Biochemist: The only aromatic residue at this site is a phenylalanine, set among the helices and loops of a phage tail assembly protein from Novosphingobium.

The target is: MTTPAPSTETKPETAPDAYTLEQPIKRDAGDVTQITLRKPLAGELRGIKVGDLINGDVSSVLAVLPRIASPFITEQEAAQLDPADLAEVAGRITGFFLTSAQKTLIAQMTGAG

The starting nanobody is: QVQLQESGGGLVQPGGSLRLSCAASGDDFDLLPTGWYRQAPGHQRELVAVKINRRFTAYTESVKGRFTISRDNARKMVYLQMNSLKPEDTAVYYCNAVVIYQTEDEIIQYEYWGQGTQVTVSS

This is the structural model for those sequences.
């Protein structure tokens, strides 16, 4: 069975760990269509204020993204992200620093909760 | 360390308005996610309004359109404007802030709470 070859895309749009890019990252070996973000470790935040990440500061988001994204993306690739993808990534990064109550209330704002 | 102190509660008739204030002291206030919780007697404390950053402000359904959270970073103040008040809004209201302590080796999140201010809506 070859049709759902990248099974990692079976639930990408709403999964907290995976995000399907509006515009894939182009590579010779095959485009990156989906990325997973993890919560940064303290060492991965050197030079970056968490408050700036919470506020969606673009420079801070671009600096942290290569350190926490899977598959690895370069800083140049991060800087070339579609603006809608960057906005979504920034929002997911903000979410790493919210309490459960805050996340629940924000989900209700979007009608998802 | 952050300290939060609420004021502006009181007794008001249905349909009235109150503005709650929360004075914050401490470093990095303008980077803190802030919110307002309320607790009526015999009920669990519930989050009614939160302001994460400039983009994300959210309200529980029962207060949408009536309550507005805002911040004055220069004065280190958080506000809750409460309009069209109803008896079911009667509660102790608490200001809340999430503080993130960041060092080279640690990221620690901690919630700070004010002492609460009573809002009573009755005829």
């Amino acid at each position: 069975m070859t049709t759902p070859a990248p099974s990692t895309e079976t639930k990408p749009e709403t999964a907290p760990d995976a995000y399907t890019l509006e515009q894939p990252i182009k590579r010779d070996a095959g485009d990156v269509t989906q990325i997973t973000l993890r919560k940064p470790l303290a060492g991965e935040l050197r030079g970056i204020k968490v408050g700036d990440l919470i506020n969606g500061d673009v420079s801070s988001v671009l600096a942290v993204l290569p350190r926490i994204a899977s598959p690895f993306i370069t800083e140049q690739e991060a800087a070339q992200l579609d603006p809608a993808d960057l906005a979504e990534v920034a929002g997911r990064i903000t979410g790493f620093f919210l309490t459960s109550a805050q996340k629940t209330l924000i989900a209700q704002m979007t009608g998802a909760g | 360390q952050v300290q939060l102190q609420e004021s502006g509660g009181g007794l008001v008739q249905p349909g009235g308005s109150l503005r709650l204030s929360c004075a914050a002291s401490g470093d990095d206030f303008d980077l803190l996610p802030t919110g307002w919780y309320r607790q009526a007697p015999g009920h669990q404390r519930e989050l009614v309004a939160v302001k994460i950053n400039r983009r994300f402000t959210a309200y529980t359904e029962s207060v949408k359109g009536r309550f507005t959270i805002s911040r004055d970073n220069a004065r280190k103040m958080v506000y809750l404007q409460m309009n069209s008040l109803k008896p079911e809004d009667t509660a102790v209201y608490y200001c809340n802030a999430v503080v993130i302590y960041q060092t080279e080796d640690e990221i620690i999140q901690y919630e700070y709470w004010g002492q609460g201010t009573q809002v009573t809506v009755s005829s």

Numbering is sequential along each chain, not by an antibody scheme. What are we judging by?

Structural biologist: Every structure and outcome here is computed, and none is measured. Each round is compared with the running best, initially the starting nanobody.

Biochemist: What do L31G in CDR1 and V50I in CDR2 do?

Structural biologist: Predicted binding is reduced. Position 31 makes no lasting contact either way. The binder's larger Ile50 keeps target Gln102 and Leu105 and adds Ile106, but neighboring Ile52 loses that same residue, so the extra carbon may merely compete for space.

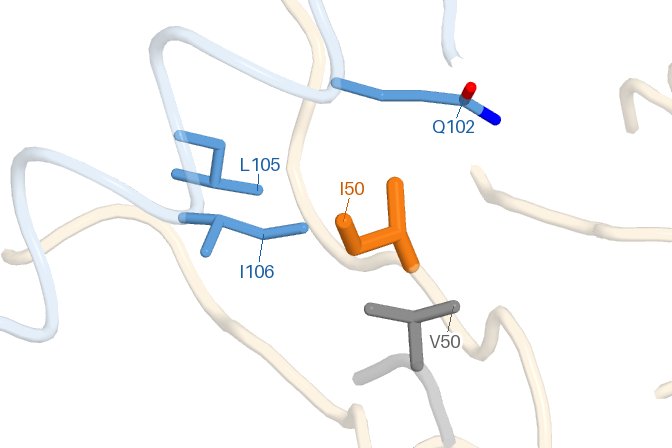
V50I beside target Gln102, Leu105 and Ile106, with the old side chain gray, the new one orange and the target blue. Throughout, dashed lines are the polar contacts of just the one model drawn; the text goes by what most predictions agree on, which may be fewer bonds.

Biochemist: And L31T with F56L, in CDR2?

Structural biologist: The calculation favors them, giving a new running best. Binder Thr31 only grazes target Asn55, while Leu56 settles against target Ile106, which the phenylalanine never steadily engaged. Leucine may fit that hydrophobic helix face better, though the two substitutions aren't separated.

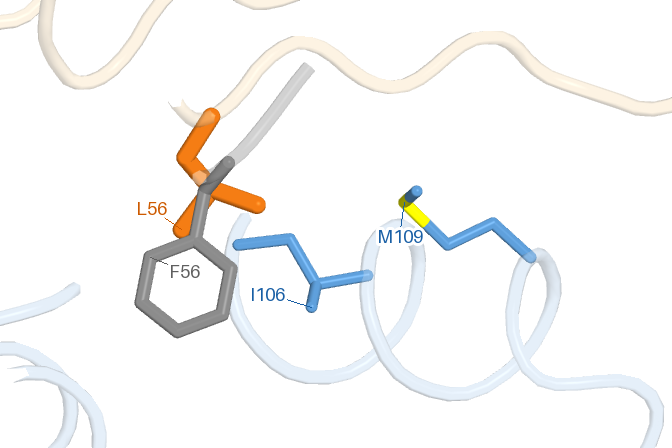
F56L near target Ile106 and Met109.

Biochemist: Next come T31F, I52L, L56F and, in CDR3, Y110E.

Structural biologist: Predicted binding is greatly reduced. The binder's Phe56 gives up target Ile106, and its Leu52 keeps target Leu98 and Ile106 but loses Gln102. Binder Phe31 and Glu110 make no stable contact. Poorer CDR2 packing is plausible, but no single substitution can be blamed.

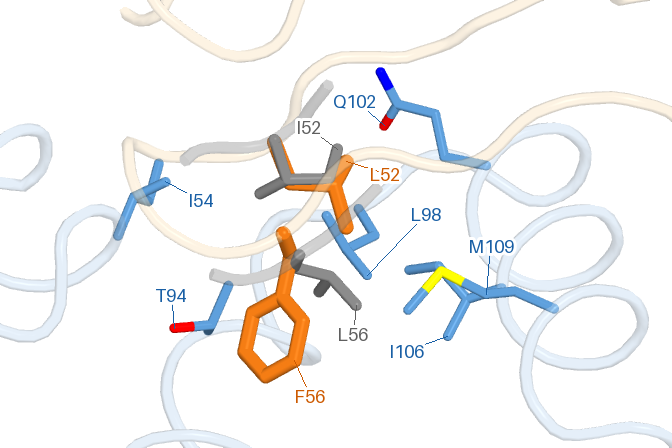
I52L and L56F with target Leu98, Gln102, Ile106 and Met109.

Biochemist: What about T31N and Y110K?

Structural biologist: Predicted binding is essentially unchanged. Binder Asn31 brushes target Asn55 as threonine did, and position 110 stays off the interface, so the running best stands.

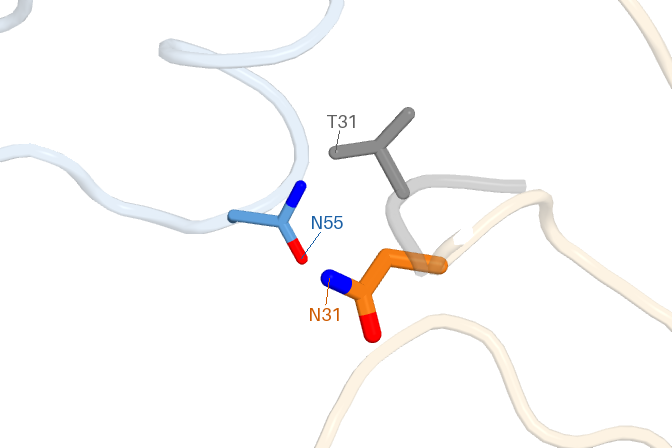
T31N beside target Asn55.

Biochemist: Suppose we take I52V, T57H and Y110H.

Structural biologist: They leave predicted binding about the same and aren't kept. In CDR2, the shorter Val52 holds target Leu98 but releases Gln102 and Ile106, while His57, like threonine, skims target Met109. Binder Pro33 now meets Leu98 too, perhaps compensating.

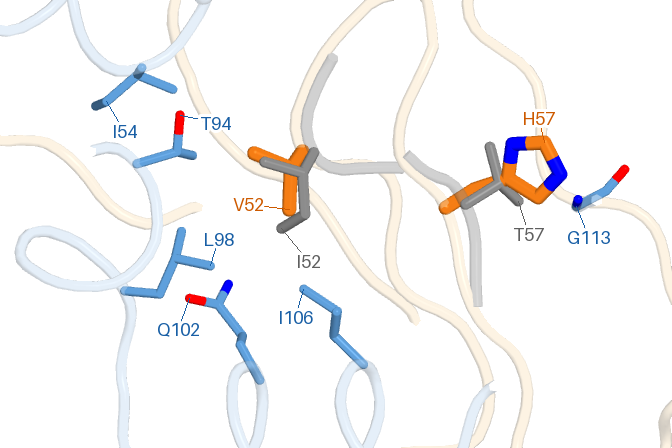
I52V and T57H with target Leu98, Gln102 and Ile106.

Biochemist: How do P33W, Y59V, I107F and Q109L fare?

Structural biologist: They are strongly disfavored by the calculation. Trp33 in CDR1 and Phe107 in CDR3 both reach target Phe97, while Val59 stays peripheral. But binder Leu109 has no side-chain amide to preserve glutamine's hydrogen bond to the Phe97 backbone. The pose shifts, and binder Asn53 loses its bond to the target's Ile54 backbone. The added aromatic packing apparently cannot make up for this.

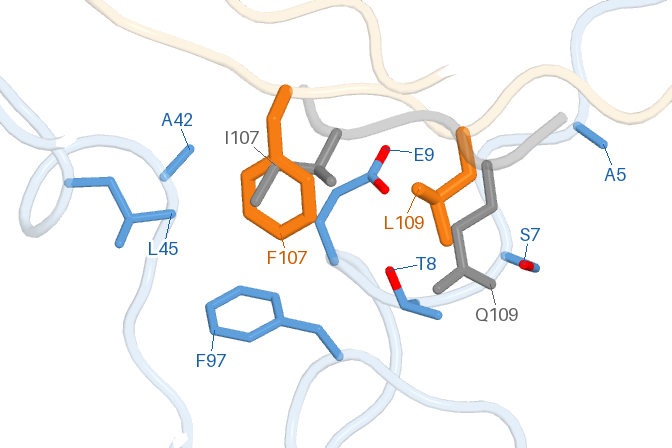
I107F and Q109L with target Ala42, Leu45 and Phe97.

Biochemist: What happens with I52V and N53Q?

Structural biologist: Predicted binding is reduced. Binder Asn53 bonded to the target's Ile54 backbone and lay against Asn55; glutamine, one carbon longer, loses the bond and only grazes Asn55. Since I52V was tolerated earlier, albeit in other company, I suspect the amide's altered reach.

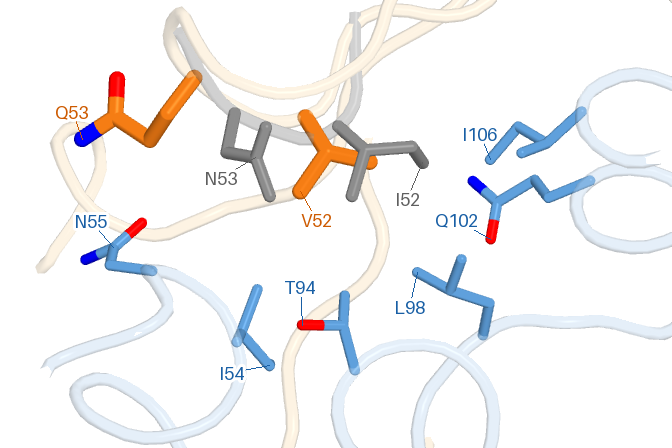
I52V and N53Q with target Ile54, Asn55 and Leu98.

Biochemist: And R55Q, Y59F, Q109L and E111M?

Structural biologist: The calculation disfavors these heavily. The CDR2 substitutions make little contact. In CDR3, Met111 gains packing against target Thr99, but Leu109 again forfeits the Phe97 backbone bond, and the pose moves. Both rounds containing Q109L suggest this bond matters, though neither isolates it.

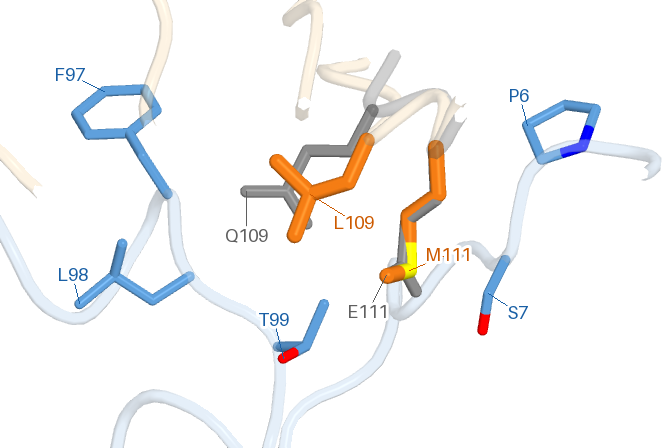
Q109L and E111M near target Phe97 and Thr99, with the old binder laid onto the new pose.

Biochemist: Where do N53R, A58N and Y110N lead?

Structural biologist: To sharply reduced predicted binding. Binder Arg53 still lies against target Asn55 but drops the Ile54 backbone bond. In CDR2, Asn58 gains a bond to the target's Leu105 backbone yet loses alanine's contact with Ile106. A larger, polar group may suit that hydrophobic face poorly. Position 110 remains uninvolved.

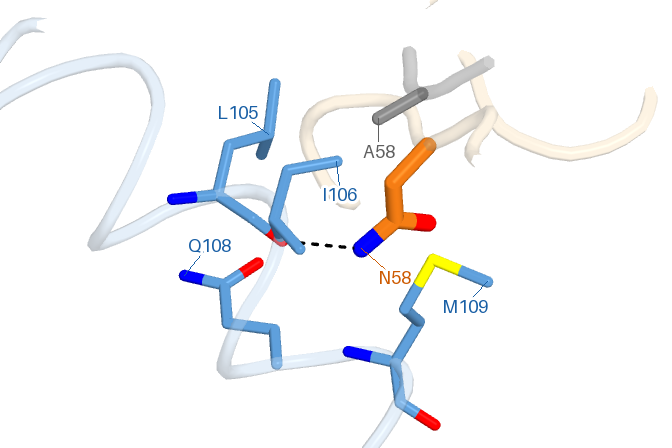
A58N against target Leu105, Ile106 and Met109.

Biochemist: What of L56F with D105F, in CDR3?

Structural biologist: This pair is disfavored by the calculation. Binder position 105 only skims target Ala42 with either side chain, while Phe56 once more loses target Ile106. That strengthens the case for leucine there.

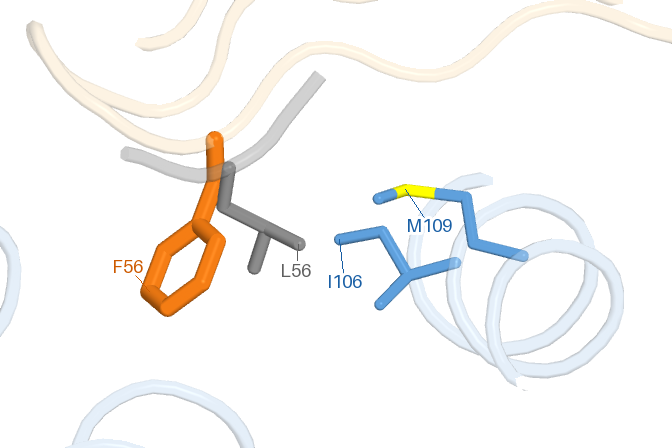
L56F near target Ile106 and Met109.

Biochemist: Then T31F, L32V, P33M and I52V?

Structural biologist: Predicted binding is improved, and this becomes the running best. The pose shifts, with CDR1 more engaged: Val32 gains target Ile54, Phe31 brushes it, and the flexible Met33 reaches target Gln102 and Ile106, which binder Val52 relinquishes. Binder Asp30 now bonds to the target's Gly51 backbone. The gain probably reflects this joint rearrangement.

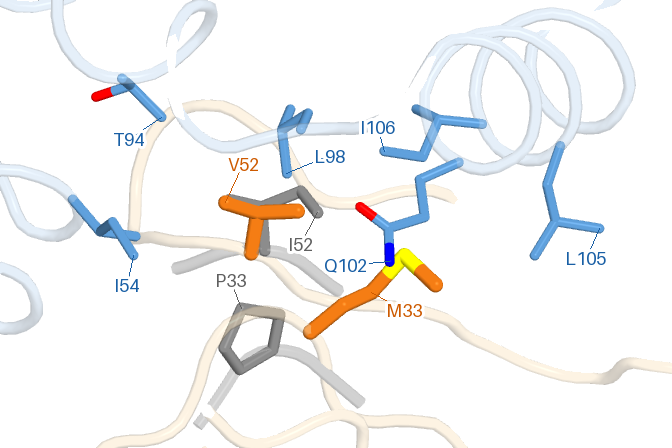
I52V and P33M with target Leu98, Gln102 and Ile106.

Biochemist: How about V52I and, in CDR3, Q102Y?

Structural biologist: Together they reduce predicted binding. Binder Ile52 regains target Ile106 as Met33 loses it. The binder's Gln102 bonded to the backbone of target Ile48 and Val50; tyrosine trades Ile48 for Gly51, and binder Asp30 loses its own Gly51 bond. Each larger side chain seems to displace an existing partner.

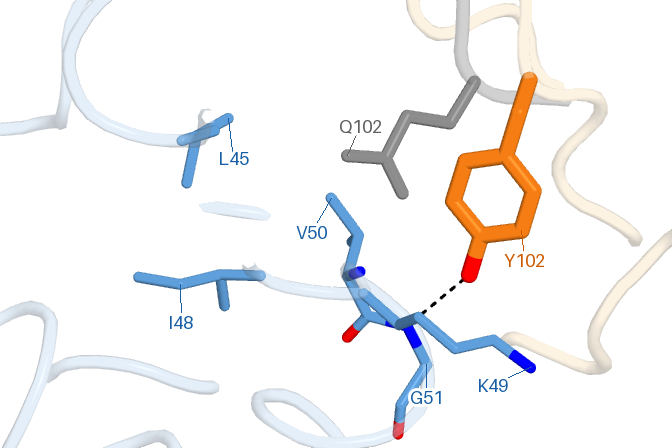
Q102Y with target Ile48, Lys49, Val50 and Gly51.

Biochemist: And L56Y with D105I?

Structural biologist: The calculation disfavors them. Binder Leu56, by now only lightly touching target Leu98 and Ile106, gives way to a tyrosine resting on target Thr94. Binder Ile105 grazes target Ala42 as aspartate did. These contacts don't clearly explain the drop.

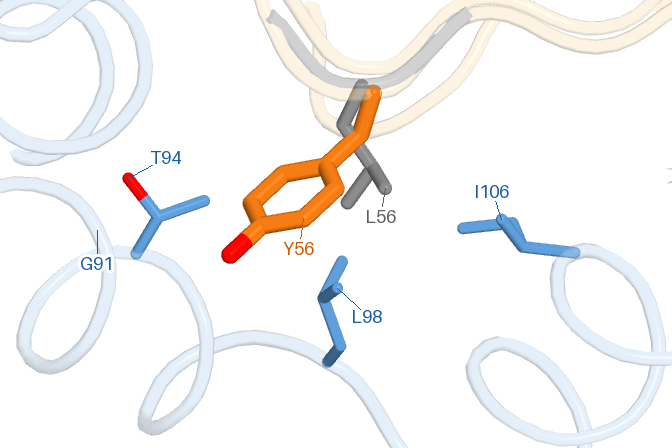
L56Y with target Thr94, Leu98 and Ile106.

Biochemist: What do Y59V, I107L and Y110E give?

Structural biologist: Improved predicted binding, so all are carried forward. Binder Leu107 keeps isoleucine's hydrophobic contact with target Leu45, Val59 remains at the margin by target Met109, and Glu110 stays clear. Binder Val50 picks up target Ile106, but it also did so in disfavored rounds, so the cause is unclear.

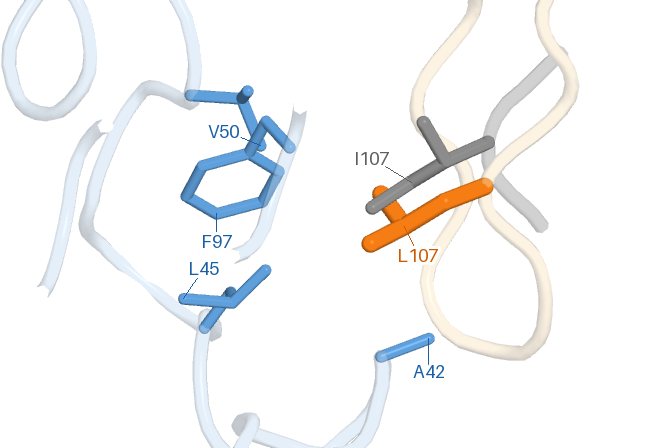
I107L with target Ala42, Leu45, Val50 and Phe97.

Biochemist: What about M33N with I100W, in CDR3?

Structural biologist: Predicted binding is reduced. Binder Asn33 swaps methionine's packing for a hydrogen bond to target Gln102. Trp100 keeps target Val50, adds Phe97 and bonds to its backbone, but binder Gln109 loses its bond there. The pose shifts, and binder Leu47 and Val50 leave target Met109. The new bonds apparently don't repay those losses.

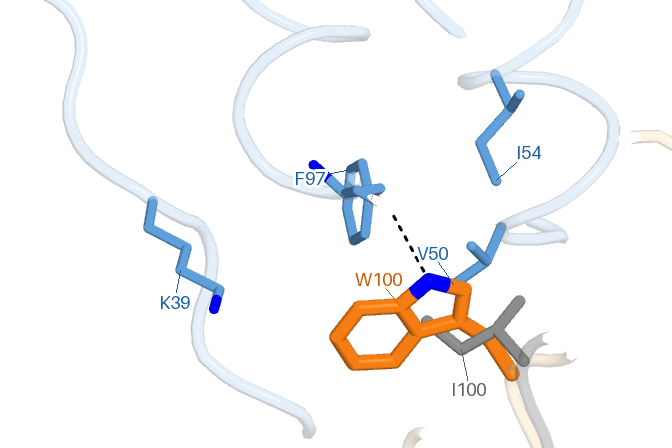
I100W with target Val50 and Phe97.

Biochemist: And D30E, V32F and V98F?

Structural biologist: They are strongly disfavored by the calculation. Binder Asp30 had a salt bridge to target Lys49 as well as its Gly51 bond; the longer glutamate keeps the charge but loses both. Binder Phe32 spreads from target Ile54 onto Phe97 and Leu98, and Phe98 in CDR3 only brushes target Gln102. Losing the aspartate's contacts is the likeliest cost, whether through glutamate's length or the bulk nearby.

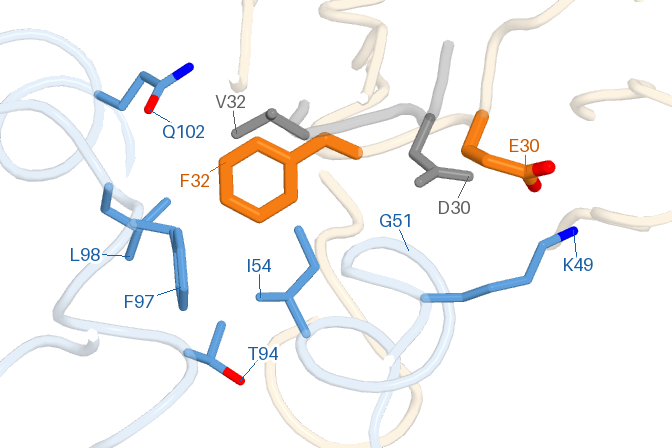
V32F and D30E with target Lys49, Gly51, Ile54, Phe97 and Leu98.

Biochemist: Which design comes out best overall?

Structural biologist: The one from the Y59V, I107L and Y110E round, which also carries L31F, L32V, P33M, I52V and F56L relative to the start. Its predicted binding is greatly improved, and its modelled interface is confident.

Its sequence is: QVQLQESGGGLVQPGGSLRLSCAASGDDFDFVMTGWYRQAPGHQRELVAVKVNRRLTAVTESVKGRFTISRDNARKMVYLQMNSLKPEDTAVYYCNAVVIYQTEDELIQEEYWGQGTQVTVSS

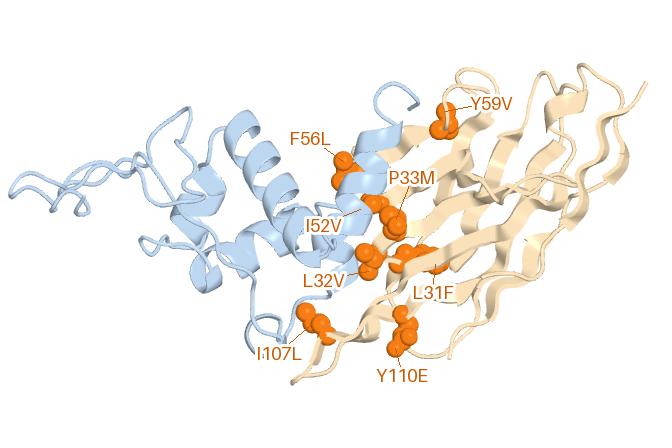
The final complex, with the target pale blue, the binder pale orange and side chains that differ from the start as orange spheres.

Biochemist: So what does this target want from a binder?

Structural biologist: The predictions favor polar side chains of the right length to meet its backbone: binder Asp30 to target Gly51, with a salt bridge to Lys49; binder Asn53 to target Ile54; binder Gln102 to target Ile48 and Val50; and binder Gln109 to target Phe97.

Around those, they favor modest, nonaromatic hydrophobic side chains. The binder's Met33, framework Leu47, Val50 and Ala58 cover the target helix bearing Leu105, Ile106 and Met109. Binder Val32, Val52, Ile100 and Leu107 meet target Ile54, Leu98, Val50 and Leu45, respectively. Binder position 110 appears permissive.

The calculation disfavors designs that lengthen or replace those polar residues, put an aromatic at binder position 56, or pack large rings against target Phe97 at the expense of existing hydrogen bonds.